Side-chain changes in a minibinder against a ThiS family protein

The target is a ThiS family protein from Bacillota.

Target sequence: MAKVTVKLFGVMRLDSKISGAQIEIERISDIFNVLNENIKSEAPQEKLLSFNDAVVFVNGERCKKKSFKPSNGDEIWLMSPSSGG

Starting binder sequence: NILRSYRIDVEVRVDGHTARATVTKPPGPDSEEKFGRKSQAVFVGLMREAERMPTPRASRAFERLAQLAAAAIQERMDAILEEEREEERRRNQ

A model of the two together, with the target as the first chain:
Amino acid sequence: MAKVTVKLFGVMRLDSKISGAQIEIERISDIFNVLNENIKSEAPQEKLLSFNDAVVFVNGERCKKKSFKPSNGDEIWLMSPSSGG
Amino acid sequence: NILRSYRIDVEVRVDGHTARATVTKPPGPDSEEKFGRKSQAVFVGLMREAERMPTPRASRAFERLAQLAAAAIQERMDAILEEEREEERRRNQ
Repeated sequence: MAKVTVKLFGVMRLDSKISGAQIEIERISDIFNVLNENIKSEAPQEKLLSFNDAVVFVNGERCKKKSFKPSNGDEIWLMSPSSGG
Repeated sequence: NILRSYRIDVEVRVDGHTARATVTKPPGPDSEEKFGRKSQAVFVGLMREAERMPTPRASRAFERLAQLAAAAIQERMDAILEEEREEERRRNQ
């Protein structure tokens, strides 16, 4: 388990209504489980987030593996790959 | 005079390759939606430029530029919102 800071940007931030969080996770895919529980509670009509529909950066480096295990203090940025509509 | 104009200049250097972008305020009144959509558009555009770069180093520089430019836009909006909250607190005291 690692304590990480997650930040959301662009349309992912707008649609989820989440700007960021500090959470404890084992692997990158866990972020989406945690954030999706918040979306169900705060914006139940909105689409859930998925790793496959996100561009993920760990401390500025692109992460393409949802099983990646972050370290304590890692900063994880989530972006959308498209402008959306 | 943040509401009418701003310019954000972003420069990154990755392994000797330098990438730069200049971002200006989206038109109209400031809102989270406008800044978020601008941040998104800037990110996507710069990521597409990264895909076109001839080397991995240049591509990584543009990926980093995309991240920083998109974040700078949203940080500017966060600062505007914080300033408005501070003004509201002063009016209510």

All structures and binding outcomes described here are computed predictions, not experimental measurements.

The first variant combines Gln40Lys, Val44Thr and Arg60Tyr in the binder. Gln40, in the first helix, packs against target Gly10, Val11, Ser80 and Ser82 and hydrogen-bonds to the backbone of the last three. Nearby Val44 touches target Ser82, while Arg60, in the second helix, grazes target Glu61. Together the changes likely disfavor complex formation strongly, and no reliable pose emerges. Lysine may be a poor substitute for an amide that bonds to backbone, but the three effects cannot be separated.

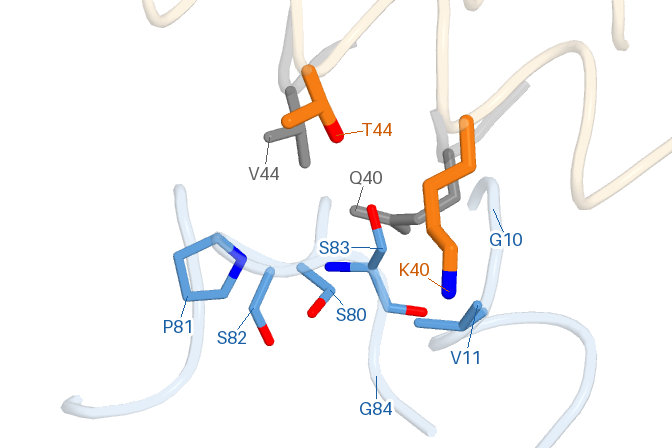
Gln40Lys and Val44Thr, overlaid on the earlier pose near target Gly10, Val11 and Ser80 to Gly84, with old side chains gray, new ones orange and target residues blue. Throughout, dashed lines are the polar contacts of just the one model drawn; the text goes by what most predictions agree on, which may be fewer bonds.

The next variant carries Glu32Phe, Gly36Glu and Gln67Asn. In the first helix, Glu32 brushes target Arg13 and Leu14, and Gly36 brushes Gly10, Val11 and Leu14. In the second, Gln67 rests on target Phe57, Gly60 and Trp77 and hydrogen-bonds to the Gly60 backbone. With these changes, the binder likely ranks far below the starting design. It cannot be placed with confidence, so the cause remains open.

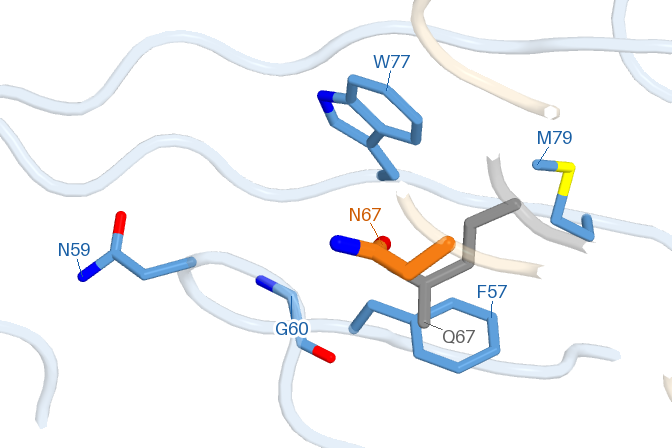
Gln67Asn, overlaid on the earlier pose near target Phe57, Gly60, Trp77 and Met79.

Ser31Ile, Gln40Asn and Gln67Ala alter a first-helix serine with no stable target contact and both of these hydrogen-bonding glutamines. The model suggests that the set leaves affinity higher than before, and it becomes the current lead. Ile31 stays off the interface. Asn40 keeps backbone bonds to target Val11 and Ser82, and Ala67 still touches Phe57 and Trp77 while losing Gly60. The pose shifts, bringing binder Phe43 against target Ser80, Val44 against Pro81, and Arg64 into a salt bridge with Glu61. Shorter side chains may let the helices settle closer, though no single change can be credited.

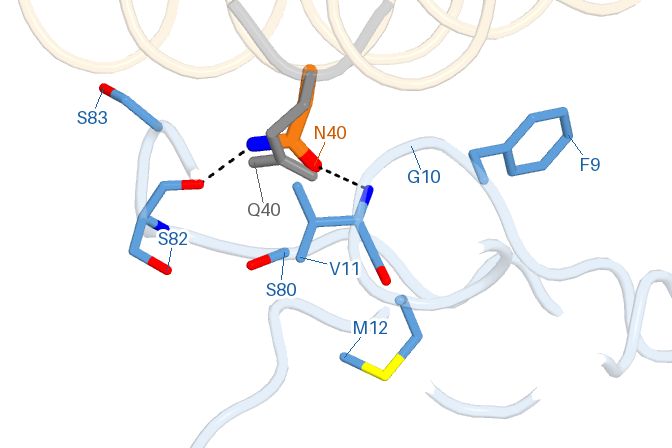
Gln40Asn beside target Gly10, Val11, Ser80 and Ser82.

Asp15Glu, Arg20Ala and Arg37Ala come next. Binder Asp15, in a loop, and Arg20, in a strand, have no lasting target contact, while Arg37 in the first helix skims target Leu14, Gly84 and Gly85. The combination is predicted to be binding-neutral and is not kept. Ala37 only skims Leu14, and a salt bridge from binder Glu32 to target Arg13 disappears, suggesting that these peripheral contacts contribute little.

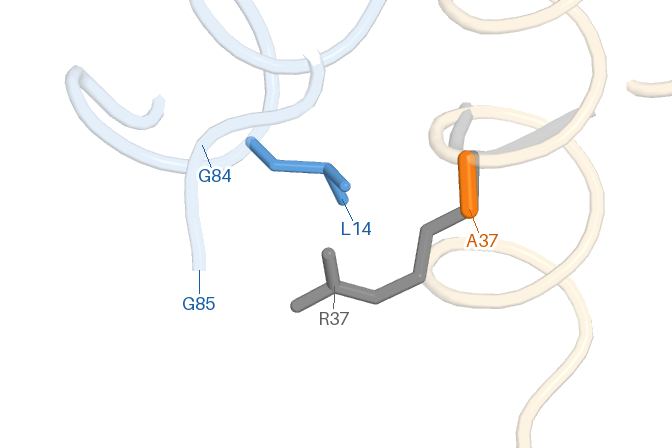
Arg37Ala near target Leu14, Gly84 and Gly85.

Glu32Lys reverses the charge of the binder residue that pairs with target Arg13 in the current lead. Incorporating it is expected to reduce affinity. Lys32 makes only a glancing contact with target Leu14. Since the previous variant loses the same bridge at no evident cost, the likelier problem is a positive charge placed near the arginine.

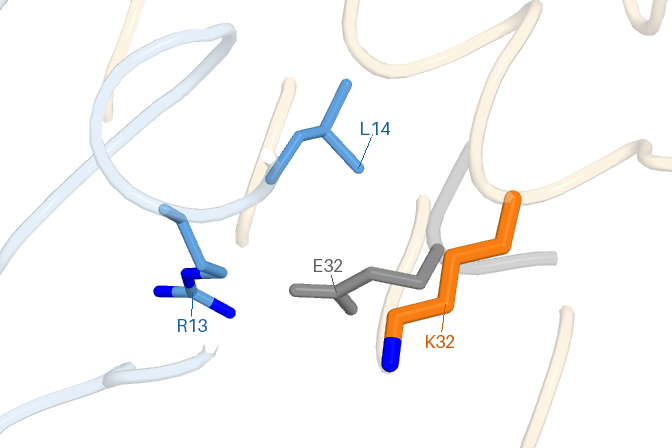
Glu32Lys near target Arg13 and Leu14.

Met77Gln replaces a second-helix residue that lightly touches target Arg13. Introduced into the current lead, it produces a predicted loss in binding. Gln77 touches Arg13 just as lightly, and binder Thr24 gains a contact with target Gly20. These contacts do not explain the loss.

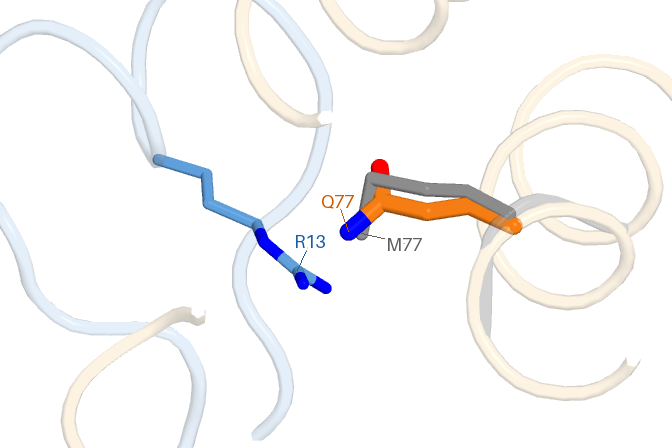
Met77Gln beside target Arg13.

Ala67Leu enlarges the binder side chain that sits on target Phe57 and Trp77. The change likely disfavors complex formation. Leu67 reaches target Gly60 and Met79 as well, but binder Phe43 loses Ser80 and binder Leu68 loses Trp77. The branched side chain seems to gain its contacts by displacing those of its neighbors.

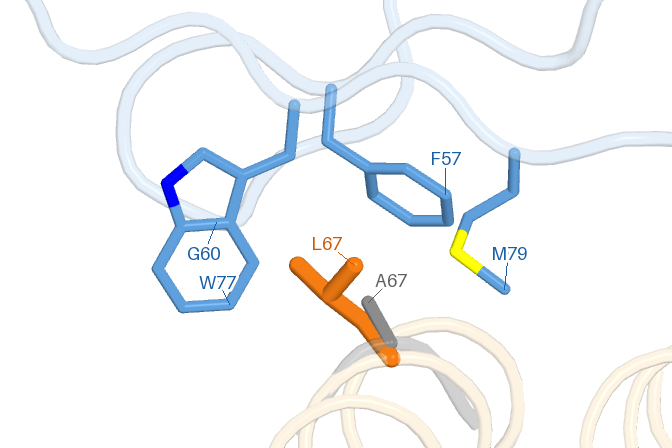
Ala67Leu among target Phe57, Gly60, Trp77 and Met79.

Met53Gln alters a binder loop residue that has no steady contact with the target. With it, the binder likely ranks above the current lead, and the change is carried forward. Gln53 also stays clear of the target, and the bridge from binder Glu32 to target Arg13 drops out. A polar residue may suit the loop better, but the interface offers no explanation.

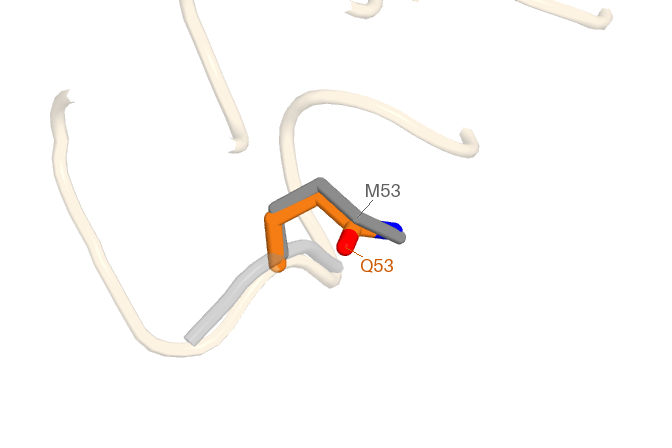
Met53Gln, with no target residue close enough to be drawn.

Leu68Glu puts a carboxylate in place of a second-helix leucine that lies against target Trp77. The model suggests that this leaves affinity far lower than before. Glu68 finds no stable partner and the pose shifts. Binder Asn40 loses its contact with target Gly10 and a backbone bond to Ser80, and binder Arg64 no longer packs against target Glu61. Covering the tryptophan ring with a nonpolar side chain probably helps hold the whole binder in position.

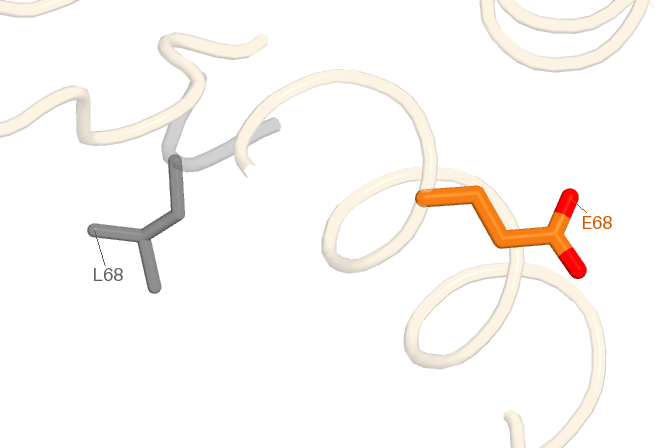
Leu68Glu, with the earlier binder overlaid on the new pose and no target residue near enough to draw.

Another variant joins Glu32Gln, Asn40Trp and Ala71Gly. Here binder Glu32 grazes target Leu14, and Asn40 touches Gly10, Val11 and Ser83 while bonding to the backbone of Val11, Ser80 and Ser82. Ala71, in the second helix, meets target Phe9 and Trp77. The set is a large predicted loss for binding, with no dependable pose. Tryptophan cannot reproduce the amide's hydrogen bonds, and glycine removes a methyl group and tends to weaken helices, so either or both could be responsible.

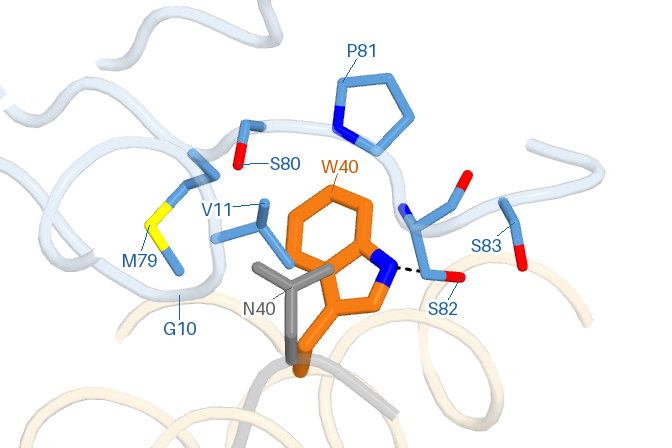
Asn40Trp near target Gly10, Val11 and Met79 to Ser83.

Glu83Arg reverses a charge late in the binder's second helix, at a position without regular target contact. Incorporating it is predicted to reduce affinity. Arg83 makes no steady contact either, yet the pose shifts and binder Arg37 gains a hydrogen bond to the backbone of target Ser83. The contacts give no clear reason for the decline.

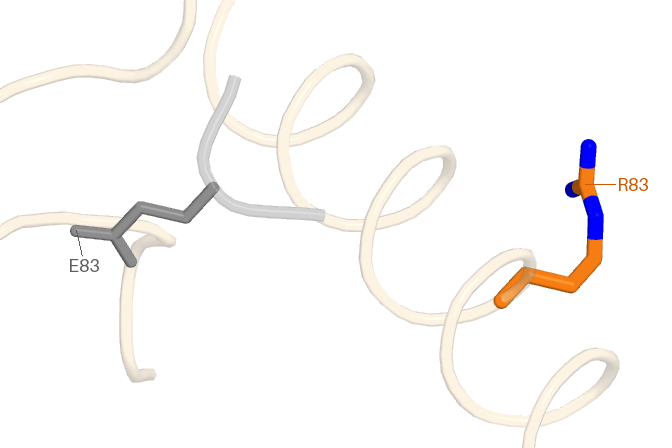
Glu83Arg, with the earlier binder overlaid on the new pose and no target residue within drawing range.

Arg37Lys alters a binder side chain that now brushes target Val11, Leu14 and Ser83 to Gly85. Introduced into the current lead, it produces no net change in computed binding and is not retained. Lys37 brushes only Leu14 and Ser83. Together with the earlier alanine variant, this suggests a tolerant position at the rim.

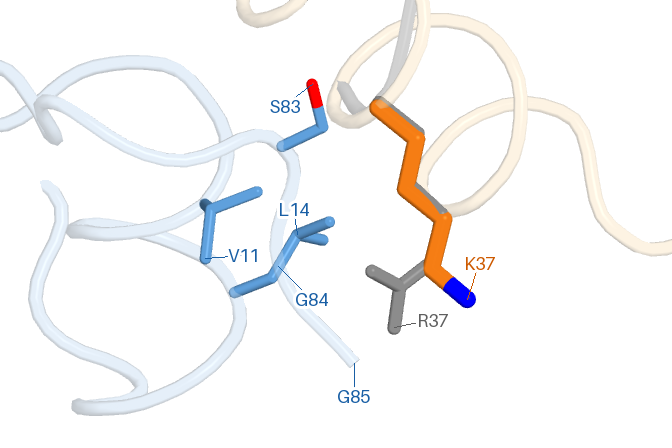
Arg37Lys near target Val11, Leu14 and Ser83 to Gly85.

Glu49Gln removes a charge from a first-helix position that makes no consistent target contact. It likely leaves complex formation unaffected, and the current lead stands. Gln49 is likewise out of contact, as fits a neutral result.

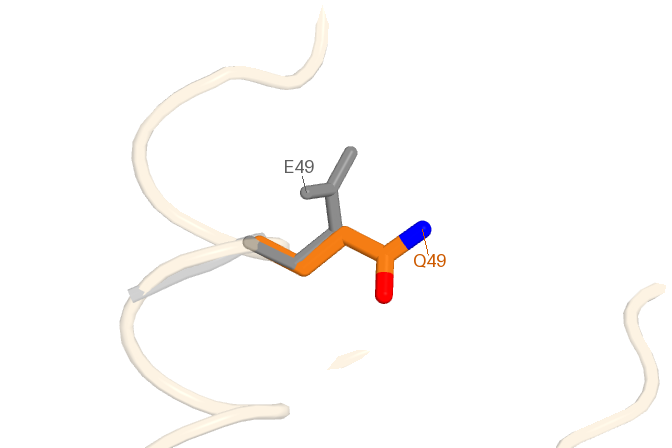
Glu49Gln, with no target residue close enough to show.

Ala70Trp places a large ring where a second-helix methyl group meets target Met79. With this change, the binder likely ranks below the current lead. Trp70 spreads across target Phe9, Gly10, Met79, Ser80 and Pro81, and the pose shifts. Binder Asn40 and Phe43 pick up target Pro81, and Glu63 picks up Phe57, but Asn40 loses Gly10 and Val11, including its bond to the Val11 backbone. The ring appears too bulky for the original arrangement.

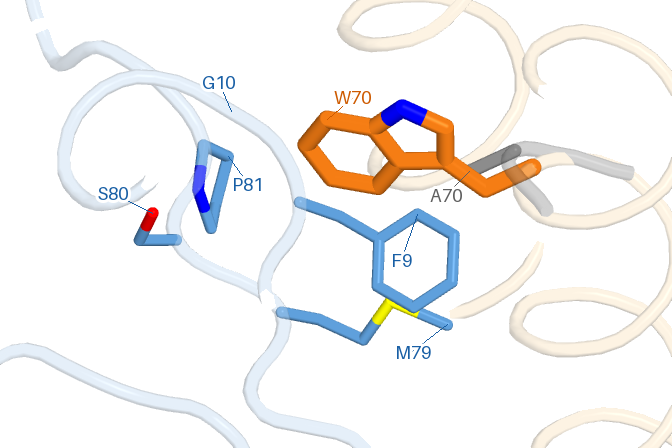
Ala70Trp against target Phe9, Gly10 and Met79 to Pro81.

Pro29Glu changes a binder loop residue that does not steadily touch the target. The model suggests that it leaves affinity higher than before, and it joins the current lead. Glu29 forms no stable contact of its own. Altered loop flexibility or the added negative charge might help, but the contacts do not settle the question.

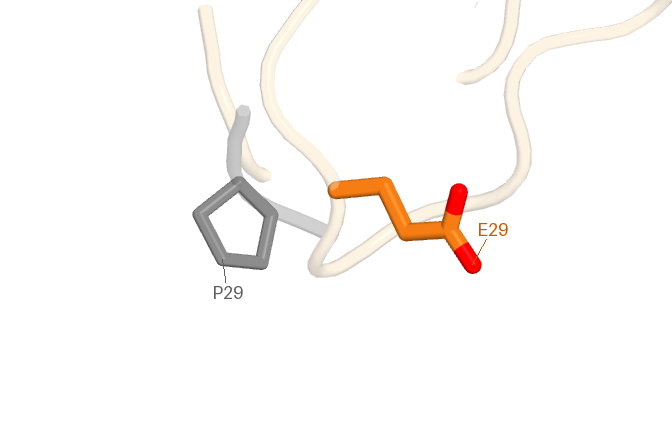
Pro29Glu, with no target residue near enough to be drawn.

Ala70Phe tries a smaller aromatic ring in place of the binder alanine facing target Met79. It is a large loss for binding in the model. Phe70 touches target Phe9, Gly10 and Met79, while binder Phe43 loses Ser80. As with tryptophan, crowding is the probable cause, though the contacts do not show why the smaller ring costs more.

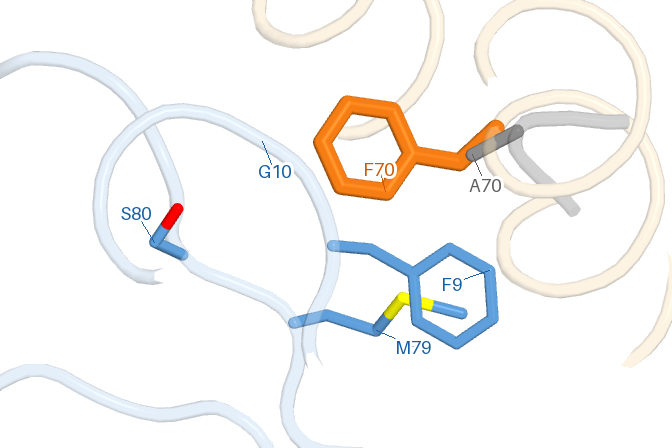
Ala70Phe against target Phe9, Gly10, Met79 and Ser80.

Met47Leu alters a first-helix residue in light contact with target Val55, Phe57 and Arg62. Incorporating it is not expected to alter affinity, and it is not kept. Leu47 still grazes Val55 and Arg62, while binder Arg64 stops packing against target Glu61. Either nonpolar side chain seems adequate at this edge.

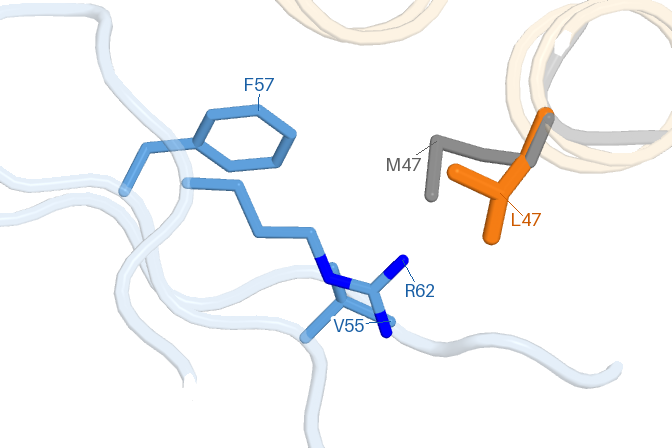
Met47Leu near target Val55, Phe57 and Arg62.

Gly36Leu, Phe43Leu and Val44Asn all lie in the binder's first helix. Gly36 skims target Gly10, Val11 and Leu14; Phe43 covers Val55, Phe57, Met79 and Ser80; and Val44 rests on Pro81 and Ser82. Introduced into the current lead, the three produce a predicted loss in binding. Leu36 packs against target Gly10, Arg13 and Leu14, and Asn44 bonds to the Pro81 backbone, but Leu43 retains only Met79. Binder Ala67 gains Met79, and Arg64 loses its packing against target Glu61. The new contacts may fail to repay the loss of the aromatic ring.

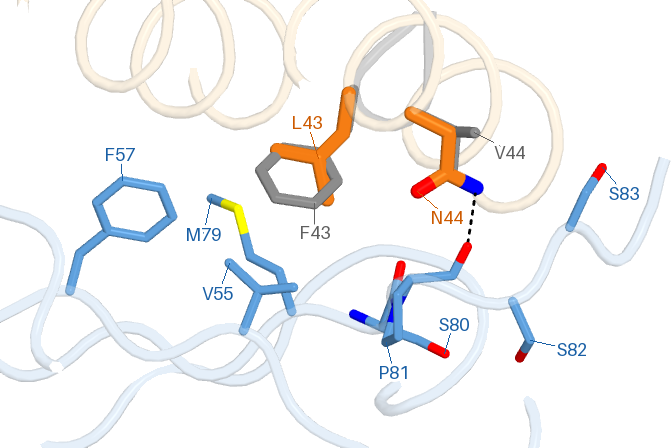
Phe43Leu and Val44Asn near target Val55, Phe57 and Met79 to Ser83.

Phe43Leu alone tests the binder ring that spans target Val55, Phe57, Met79 and Ser80. It likely disfavors complex formation. Leu43 again reaches only Met79, although binder Met47 now packs against target Arg62. This change could therefore account for the preceding result by itself, probably because leucine is too small to cover the hydrophobic patch.

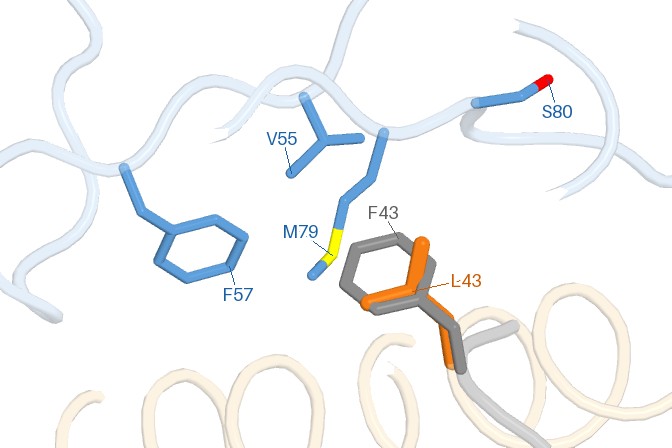
Phe43Leu near target Val55, Phe57, Met79 and Ser80.

The best design overall carries Pro29Glu, Ser31Ile, Gln40Asn, Met53Gln and Gln67Ala. It is predicted to bind far better than the starting design, with a confidently modelled interface.

Final binder sequence: NILRSYRIDVEVRVDGHTARATVTKPPGEDIEEKFGRKSNAVFVGLMREAERQPTPRASRAFERLAALAAAAIQERMDAILEEEREEERRRNQ

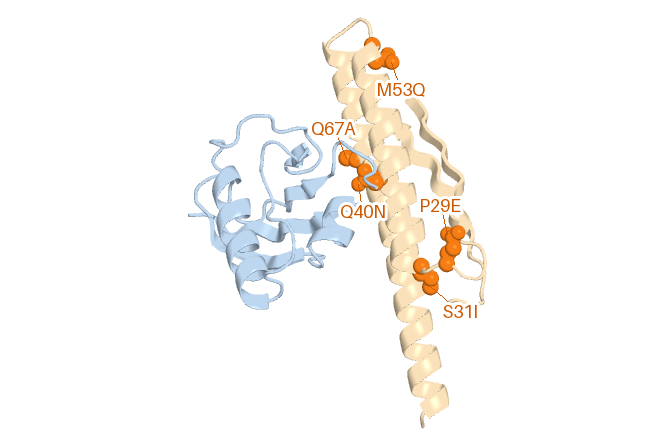
The final complex, with the target pale blue, the binder pale orange and side chains that differ from the start shown as orange spheres.

The predictions favor a binder that lays two helices across the target's Phe9, Val55, Phe57, Trp77 and Met79. Binder position 43 calls for a broad ring such as phenylalanine, and position 68 for a nonpolar side chain against Trp77. Alanines at 67, 70 and 71 appear to allow a close fit, and Val44 covers target Pro81 and Ser82.

Around this core, the favored design uses amides to engage the target's backbone: Asn40 with Val11, Ser80 and Ser82, and Gln74 with Leu8 and Gly10. Binder Glu32 and Asp78 pair with target Arg13, Glu63 with Arg62, and Arg64 with Glu61, although Gln74, Asp78, Glu63 and Arg64 are never varied. Away from the interface, Glu29 and Gln53 are favored for unclear reasons, while positions 37, 47 and 49 accept conservative changes. The predictions argue against leucine at 43 or 67, aromatic bulk at 70, a negative charge at 68, a positive charge at 32 or 83, and glutamine at 77. Extra contacts from a larger side chain are not favored when they displace the packing and hydrogen bonds already in place.